# Nanobody design against a Collinsella HPr domain-containing protein

The target, an HPr domain-containing protein from Collinsella: MITISHVILSPQGLHARPIAQLCRCALDHASAIAVATRGNEADARDMVALMGLDARAGDELIITVEGPDEEPCAAAVRELCATAL

The starting nanobody, numbered sequentially along its chain: QVQLVESGGGVVQPGRSLRLSCAASGSISSIIYMGWYRQAPGKQRELVASILLEEGILNYADSVKGRFTISRDNSKNTMYLQMNSLKPEDTAVYYCYALVDFDVILSGARASSYWGQGTQVTVSS

Here is the predicted structure of the unmutated complex.
């Protein structure tokens, strides 16, 4: 299990485009991706749950990646955080 | 704006099949994700199946894998859910959902989400 901490820099927060990118990443890998903030957690394959986090600029995301390909999956998640969040 | 209209719900016996339809209209070229969600009485709404539209990638909840099939007819802007081998635990209101990628000037995650009004599926002996 790999844990990633990221503070959202994007002024739009966790909006539709980065959510779609995260969902694509989750579906491209065998590993499970969970995103948590402010005491709530969402499976990254569930776009409605991710939208429901209502994560905004300045919120800390705790992202856990666990599975057989967790290393490359986590690398993709880190890159997404750096470029879109 | 996007409008979503579900149809095809009903009352069926366990082991039978239903096909749900979701017709999309309005600003549909901006839709990036469509899905079926369901809500049983007293429970939270849960993902059943979805499509990432750009790549055509499908996703299914574990509870429906092998029994349900999501598909789309682009010429009619309609999404379908074929539900086979229905069980009593599939009883719920089924909602069509669309996520739209408006430009970043539009604020609020809620402005990007569209829901249908729901169609009831009841699986009862």
């Amino acid at each position: 299990m790999i844990t990633i901490s990221h503070v959202i820099l994007s002024p739009q927060g966790l909006h539709a485009r980065p959510i779609a990118q995260l969902c694509r990443c989750a579906l491209d890998h065998a590993s499970a991706i969970a995103v948590a903030t402010r005491g709530n957690e969402a499976d990254a394959r569930d776009m409605v749950a991710l939208m429901g986090l209502d994560a905004r600029a300045g919120d800390e995301l705790i992202i856990t990646v666990e599975g057989p390909d967790e290393e490359p999956c986590a690398a993709a998640v880190r890159e997404l955080c750096a470029t879109a969040l | 704006q996007v409008q979503l209209v579900e149809s095809g719900g009903g009352v069926v016996q366990p082991g039978r099949s239903l096909r749900l339809s979701c017709a999309a209209s309005g600003s549909i070229s901006s839709i990036i994700y469509m899905g079926w969600y369901r809500q049983a009485p007293g429970k939270q709404r849960e993902l059943v199946a979805s499509i990432l539209l750009e790549e055509g990638i499908l996703n299914y909840a574990d509870s429906v894998k092998g029994r349900f099939t999501i598909s789309r007819d682009n010429s009619k802007n309609t999404m379908y859910l074929q539900m086979n081998s229905l069980k009593p635990e599939d009883t719920a209101v089924y909602y069509c959902y669309a996520l739209v990628d408006f430009d970043v000037i539009l604020s609020g995650a809620r402005a990007s989400s569209y829901w249908g009004q729901g169609t009831q599926v009841t699986v009862s002996s």

All structures here are computed, and every binding outcome is a prediction drawn from them rather than a measurement.

## The CDR3 and CDR1 loops

What happens to binding when the nanobody carries V100A and A109I in CDR3? It is predicted to stay about level. Position 100 only grazes target A16 with either side chain. I109 reaches target H15, where alanine had no steady contact, but the pair brings no clear gain and the starting design remains the parent.

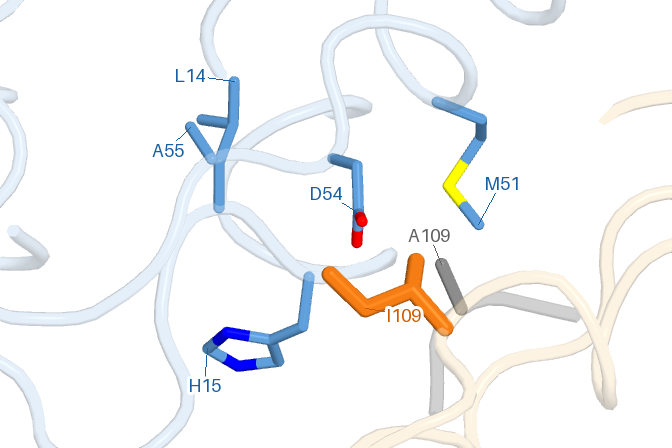
A109I near target H15 and M51, with the old side chain gray, the new one orange and target residues blue. Throughout, dashed lines are the polar contacts of just the one model drawn; the text goes by what most predictions agree on, which may be fewer bonds.

Are I32K and Y33N in CDR1 favourable? No, the prediction is unfavourable. The new residues still touch target A16 and M47, respectively, but offer less hydrophobic surface. Although some CDR2 contacts form, the salt bridges from binder E55 to target R24 and binder D101 to target R17 disappear. Either replacement could be responsible, and neither is kept.

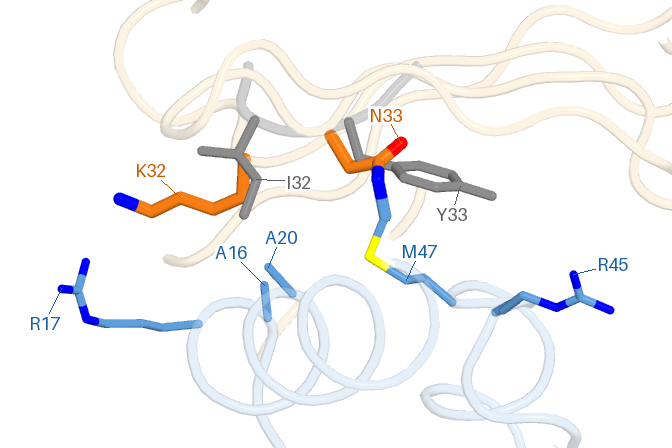
I32K and Y33N with target A16, R17 and M47.

## CDR2 and the target's arginines

Would N59R tighten or loosen the grip? It is expected to loosen it greatly. Binder N59 rests against target L27, whereas the mutant has no reliable modelled pose. A positive charge close to target R45 may be repelled.

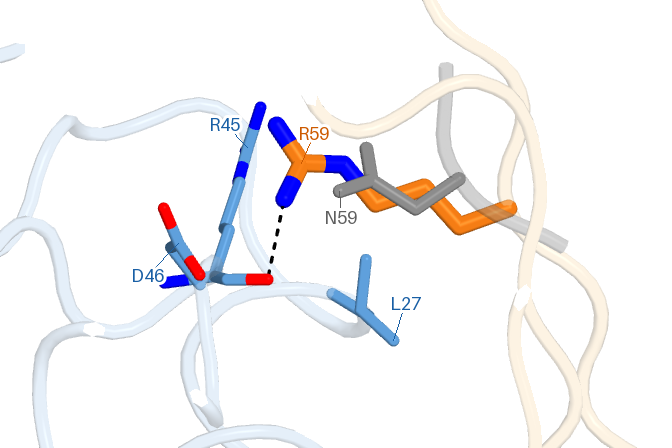
N59R beside target L27, R45 and D46.

Would N59K make a better binder? No, a far worse one is predicted. Lysine also leaves the pose uncertain, which supports the inference that a long, positive side chain is unwelcome here. The parent keeps N59.

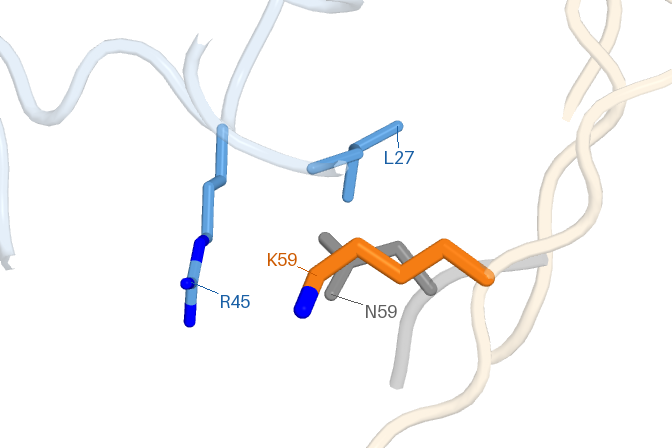
N59K beside target L27 and R45.

How does binding respond to N59Y with D101Y? It probably stays level, so the parent stands. Y59 retains target L27 and adds R45, suggesting that bulk alone does not explain the lysine and arginine results. In CDR3, Y101 trades the salt bridge to target R17 for a hydrogen bond and packing on A16 and R17. Binder I57 gains target R24, while binder I32 and L99 lose A16.

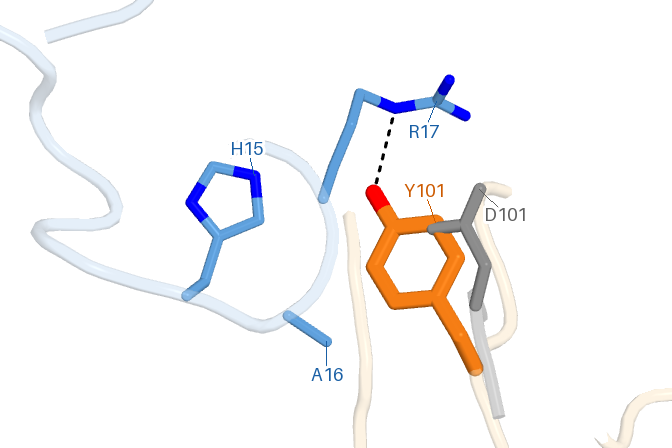
D101Y with target H15, A16 and R17.

Is L52Y a favourable change? No, it is predicted to be strongly unfavourable and is dropped. Binder L52 lies against R24 on a target helix, and tyrosine yields no dependable pose. Its larger, rigid ring may not fit the space.

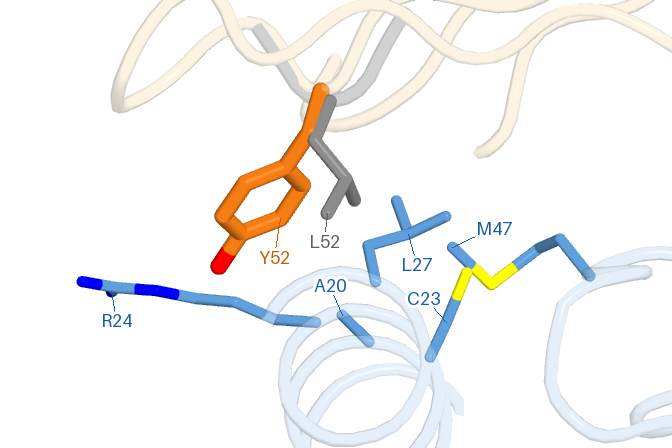
L52Y facing target C23, R24 and L27.

Does E54P strengthen or weaken the hold? It strengthens it in the model, and this mutant becomes the parent. Binder E54 merely brushes target R17, and proline makes no steady contact. Binder I57 gains packing on target R24, while framework Y37 loses a hydrogen bond to the target's V48 backbone. Proline restricts backbone motion, so it may help by steadying CDR2.

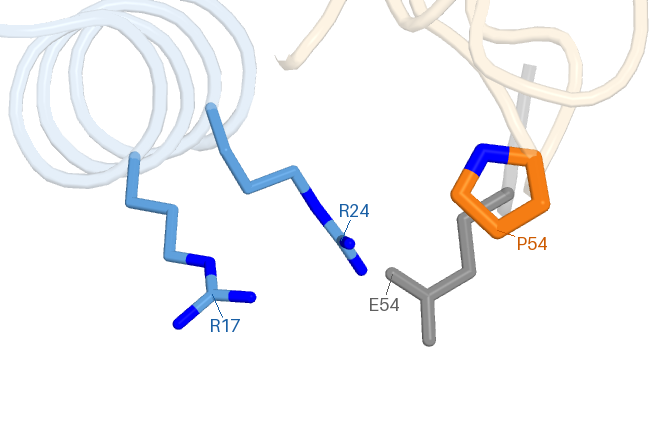
E54P with target R17 and R24.

Would L52A with L99I improve on this parent? No, a worse binder is expected. L52 now packs against target C23, R24 and L27, but alanine only skims the last two. In CDR3, I99 keeps target M47 and loses M51. Binder L53 gains a backbone hydrogen bond to target R24, while E55 stops packing there. Reduced packing plausibly explains the decline, though the replacements cannot be judged separately.

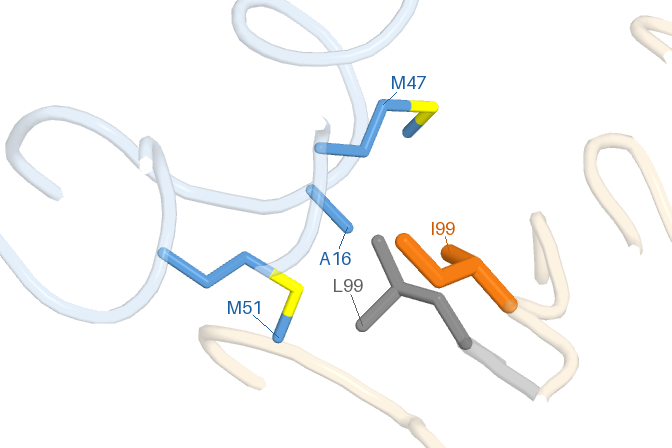
L99I near target A16, M47 and M51.

What happens with L52T? Predicted binding deteriorates sharply, so leucine stays. Of its three target contacts, threonine retains only a faint touch on L27. It is shorter and more polar, and probably covers this patch poorly. The contacts do not explain why it fares worse than the mutant containing alanine.

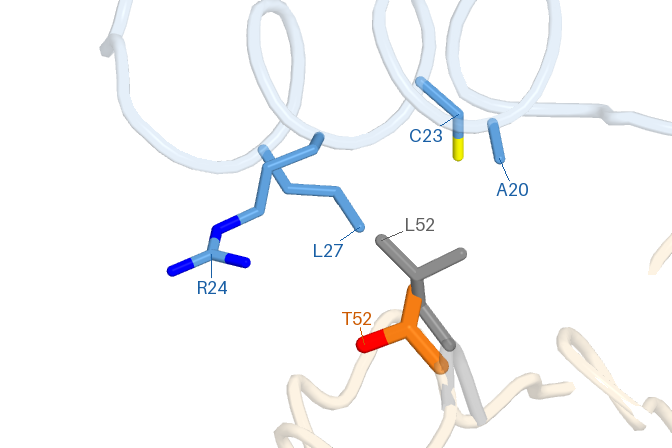
L52T facing target C23, R24 and L27.

## CDR3 and CDR2 along the target helix

Are D101S and G108Y favourable together? Yes, by prediction, and both join E54P in the new parent. S101 gives up the salt bridge to target R17, while Y108 packs on target A16, R17 and A20, where glycine had no steady contact. Binder I32 loses target A16, and L99 loses M51. An aromatic ring suits small alanines and an arginine's hydrocarbon stem, making Y108 a plausible source of the gain, but neither replacement is tested alone.

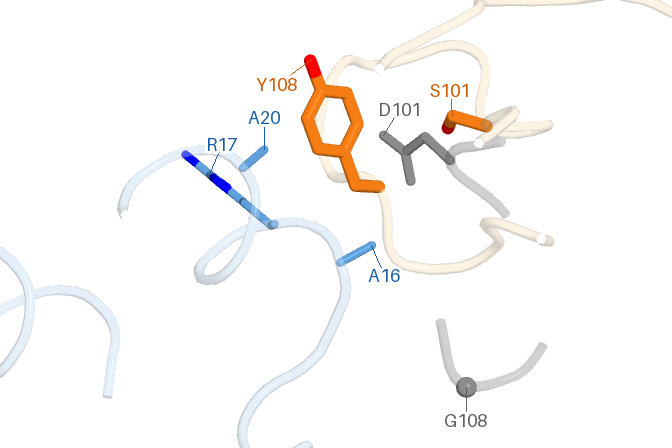
G108Y and D101S at target A16, R17 and A20, with the old binder laid onto the new pose.

Would L52E tighten or loosen the grip? The model has it loosening severely, with no trustworthy pose, and the parent is retained. Glutamate might pair with target R24, but leucine also covers C23 and L27. Burying a charge against those nonpolar residues is probably costly.

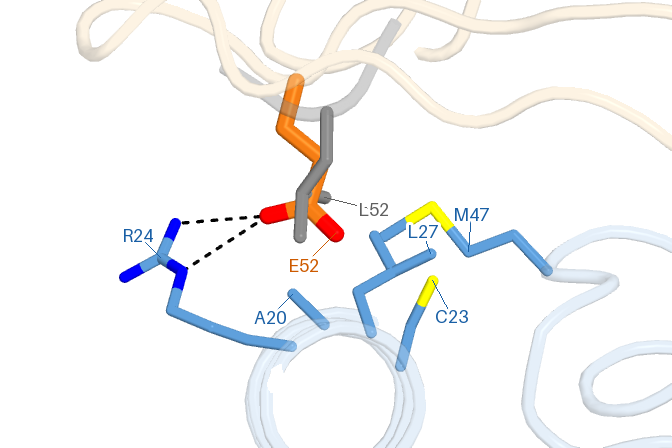
L52E facing target C23, R24 and L27.

Would L52Y with N59E give a better binder? No, a much worse one is expected. In the parent, L52 covers its helical patch and N59 touches target L27 and R45, while the mutant cannot be placed with confidence. L52Y alone does similar damage in the starting design, so this says little about glutamate at 59.

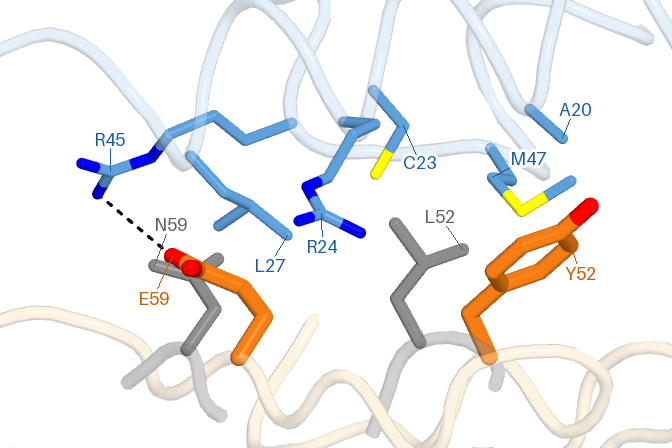
L52Y and N59E near target R24, L27 and R45.

## Around target R24, R17 and M47

What becomes of binding with E55D and A109V? It probably holds level, leaving the parent unchanged. The shorter D55 preserves the salt bridge to target R24 but loses glutamate's packing against it. Binder A109 grazes target Q12, and valine finds no steady partner.

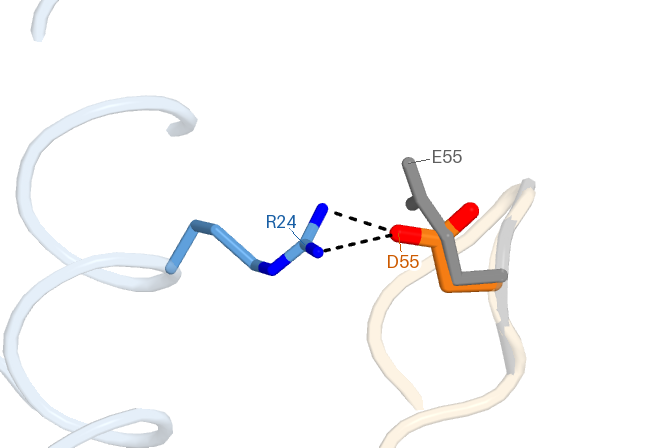
E55D beside target R24.

Is S107E in CDR3 favourable? It is predicted to be neutral and is not adopted. Serine scarcely reaches target R17, whereas glutamate forms a salt bridge with it. The attraction may be offset by the cost of drawing charged groups away from water.

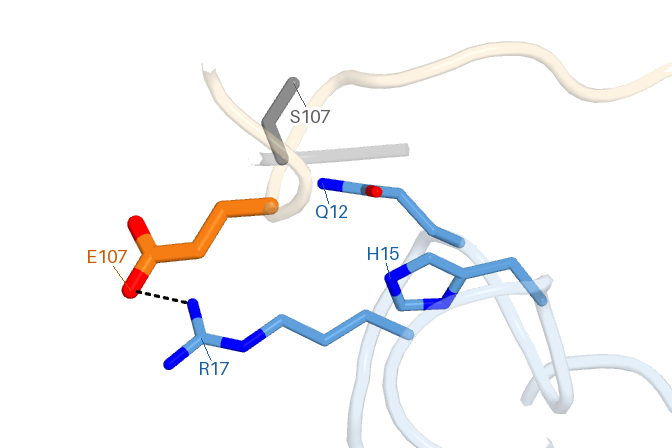
S107E near target Q12, H15 and R17, with the old binder laid onto the new pose.

Does E55D alone tighten or loosen the hold? Neither, most likely, so E55 stays. Once more the salt bridge to target R24 survives and the packing goes, suggesting that side-chain length matters little here while the charge pair remains.

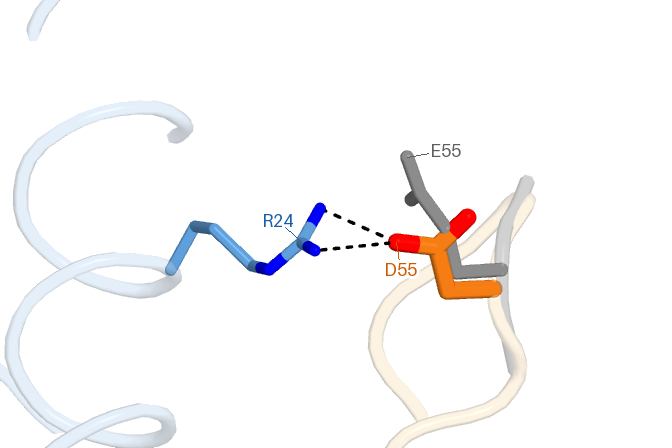
E55D with target R24.

Would Y33Q with Y108N improve the binder? No, the predicted binder is far worse. Q33 still touches target M47, but N108 loses the packing on target A16, R17 and A20. The pose shifts: binder L52 leaves target C23, while I32 and L99 gain contacts with M47, and L99 with M51. Losing the ring at 108 is a plausible cause, though Y33Q may contribute. The parent keeps both tyrosines.

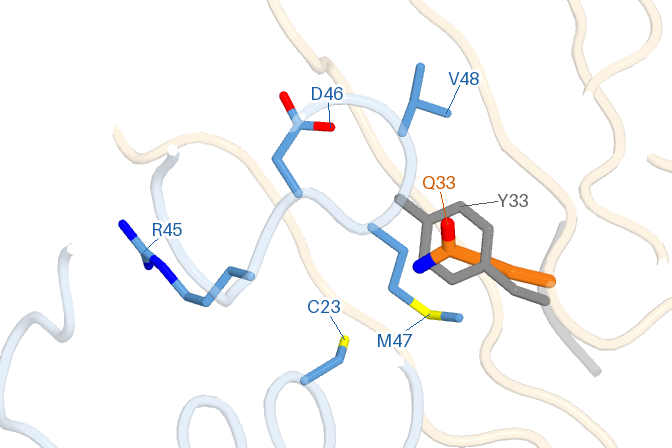
Y33Q near target D46, M47 and V48.

What happens with A109V alone? Binding probably stays level, and the replacement is left out. A light touch on target Q12 gives way to a light touch on H15, consistent with a position at the interface's margin.

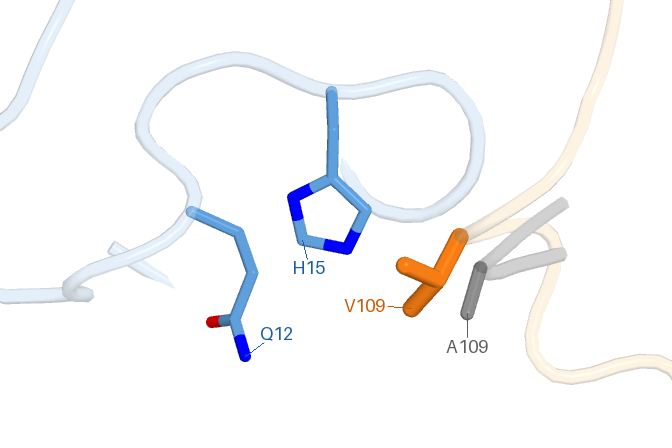
A109V near target Q12 and H15.

## The whole interface

The best design carries E54P, D101S and G108Y. It has a confidently modelled interface and is predicted to bind far better than the starting nanobody.

Its sequence: QVQLVESGGGVVQPGRSLRLSCAASGSISSIIYMGWYRQAPGKQRELVASILLPEGILNYADSVKGRFTISRDNSKNTMYLQMNSLKPEDTAVYYCYALVSFDVILSYARASSYWGQGTQVTVSS

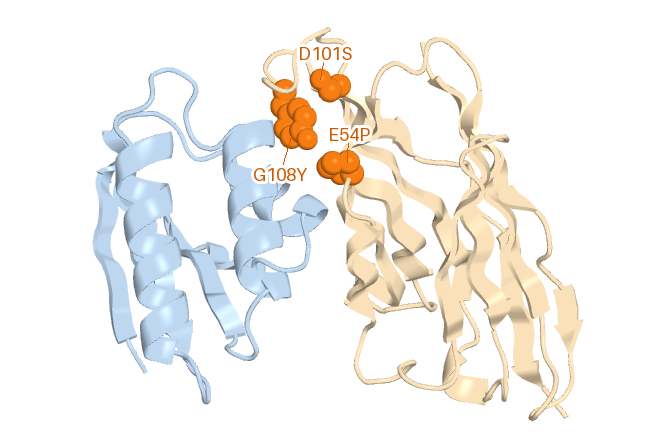
The final complex, with the target pale blue, the binder pale orange and side chains that differ from the start as orange spheres.

The predictions favor hydrophobic cover along the target helix: binder Y108, introduced with S101, over A16, R17 and A20, and binder L52 over C23, R24 and L27. Around them, CDR2 does well with proline at 54, either acidic residue at 55 facing target R24, I57 against target R24 and L27, and an uncharged residue at 59 beside target L27 and R45.

Binder Y33 covers target M47, and both paired mutants that replace it are predicted to bind worse. The framework completes the interface, with Y37 hydrogen-bonding to target D46, L47 packing on D46, and Y37, Y97 and W115 contacting target V48. These framework positions are never varied, so their preferences are unknown.

The predictions argue against bulkier, smaller or charged substitutes for binder L52, a positive charge at 59, and swapping both Y33 and Y108 for polar amides. They show no clear reward for a larger hydrophobic residue at 109 or a salt bridge from 107 to target R17.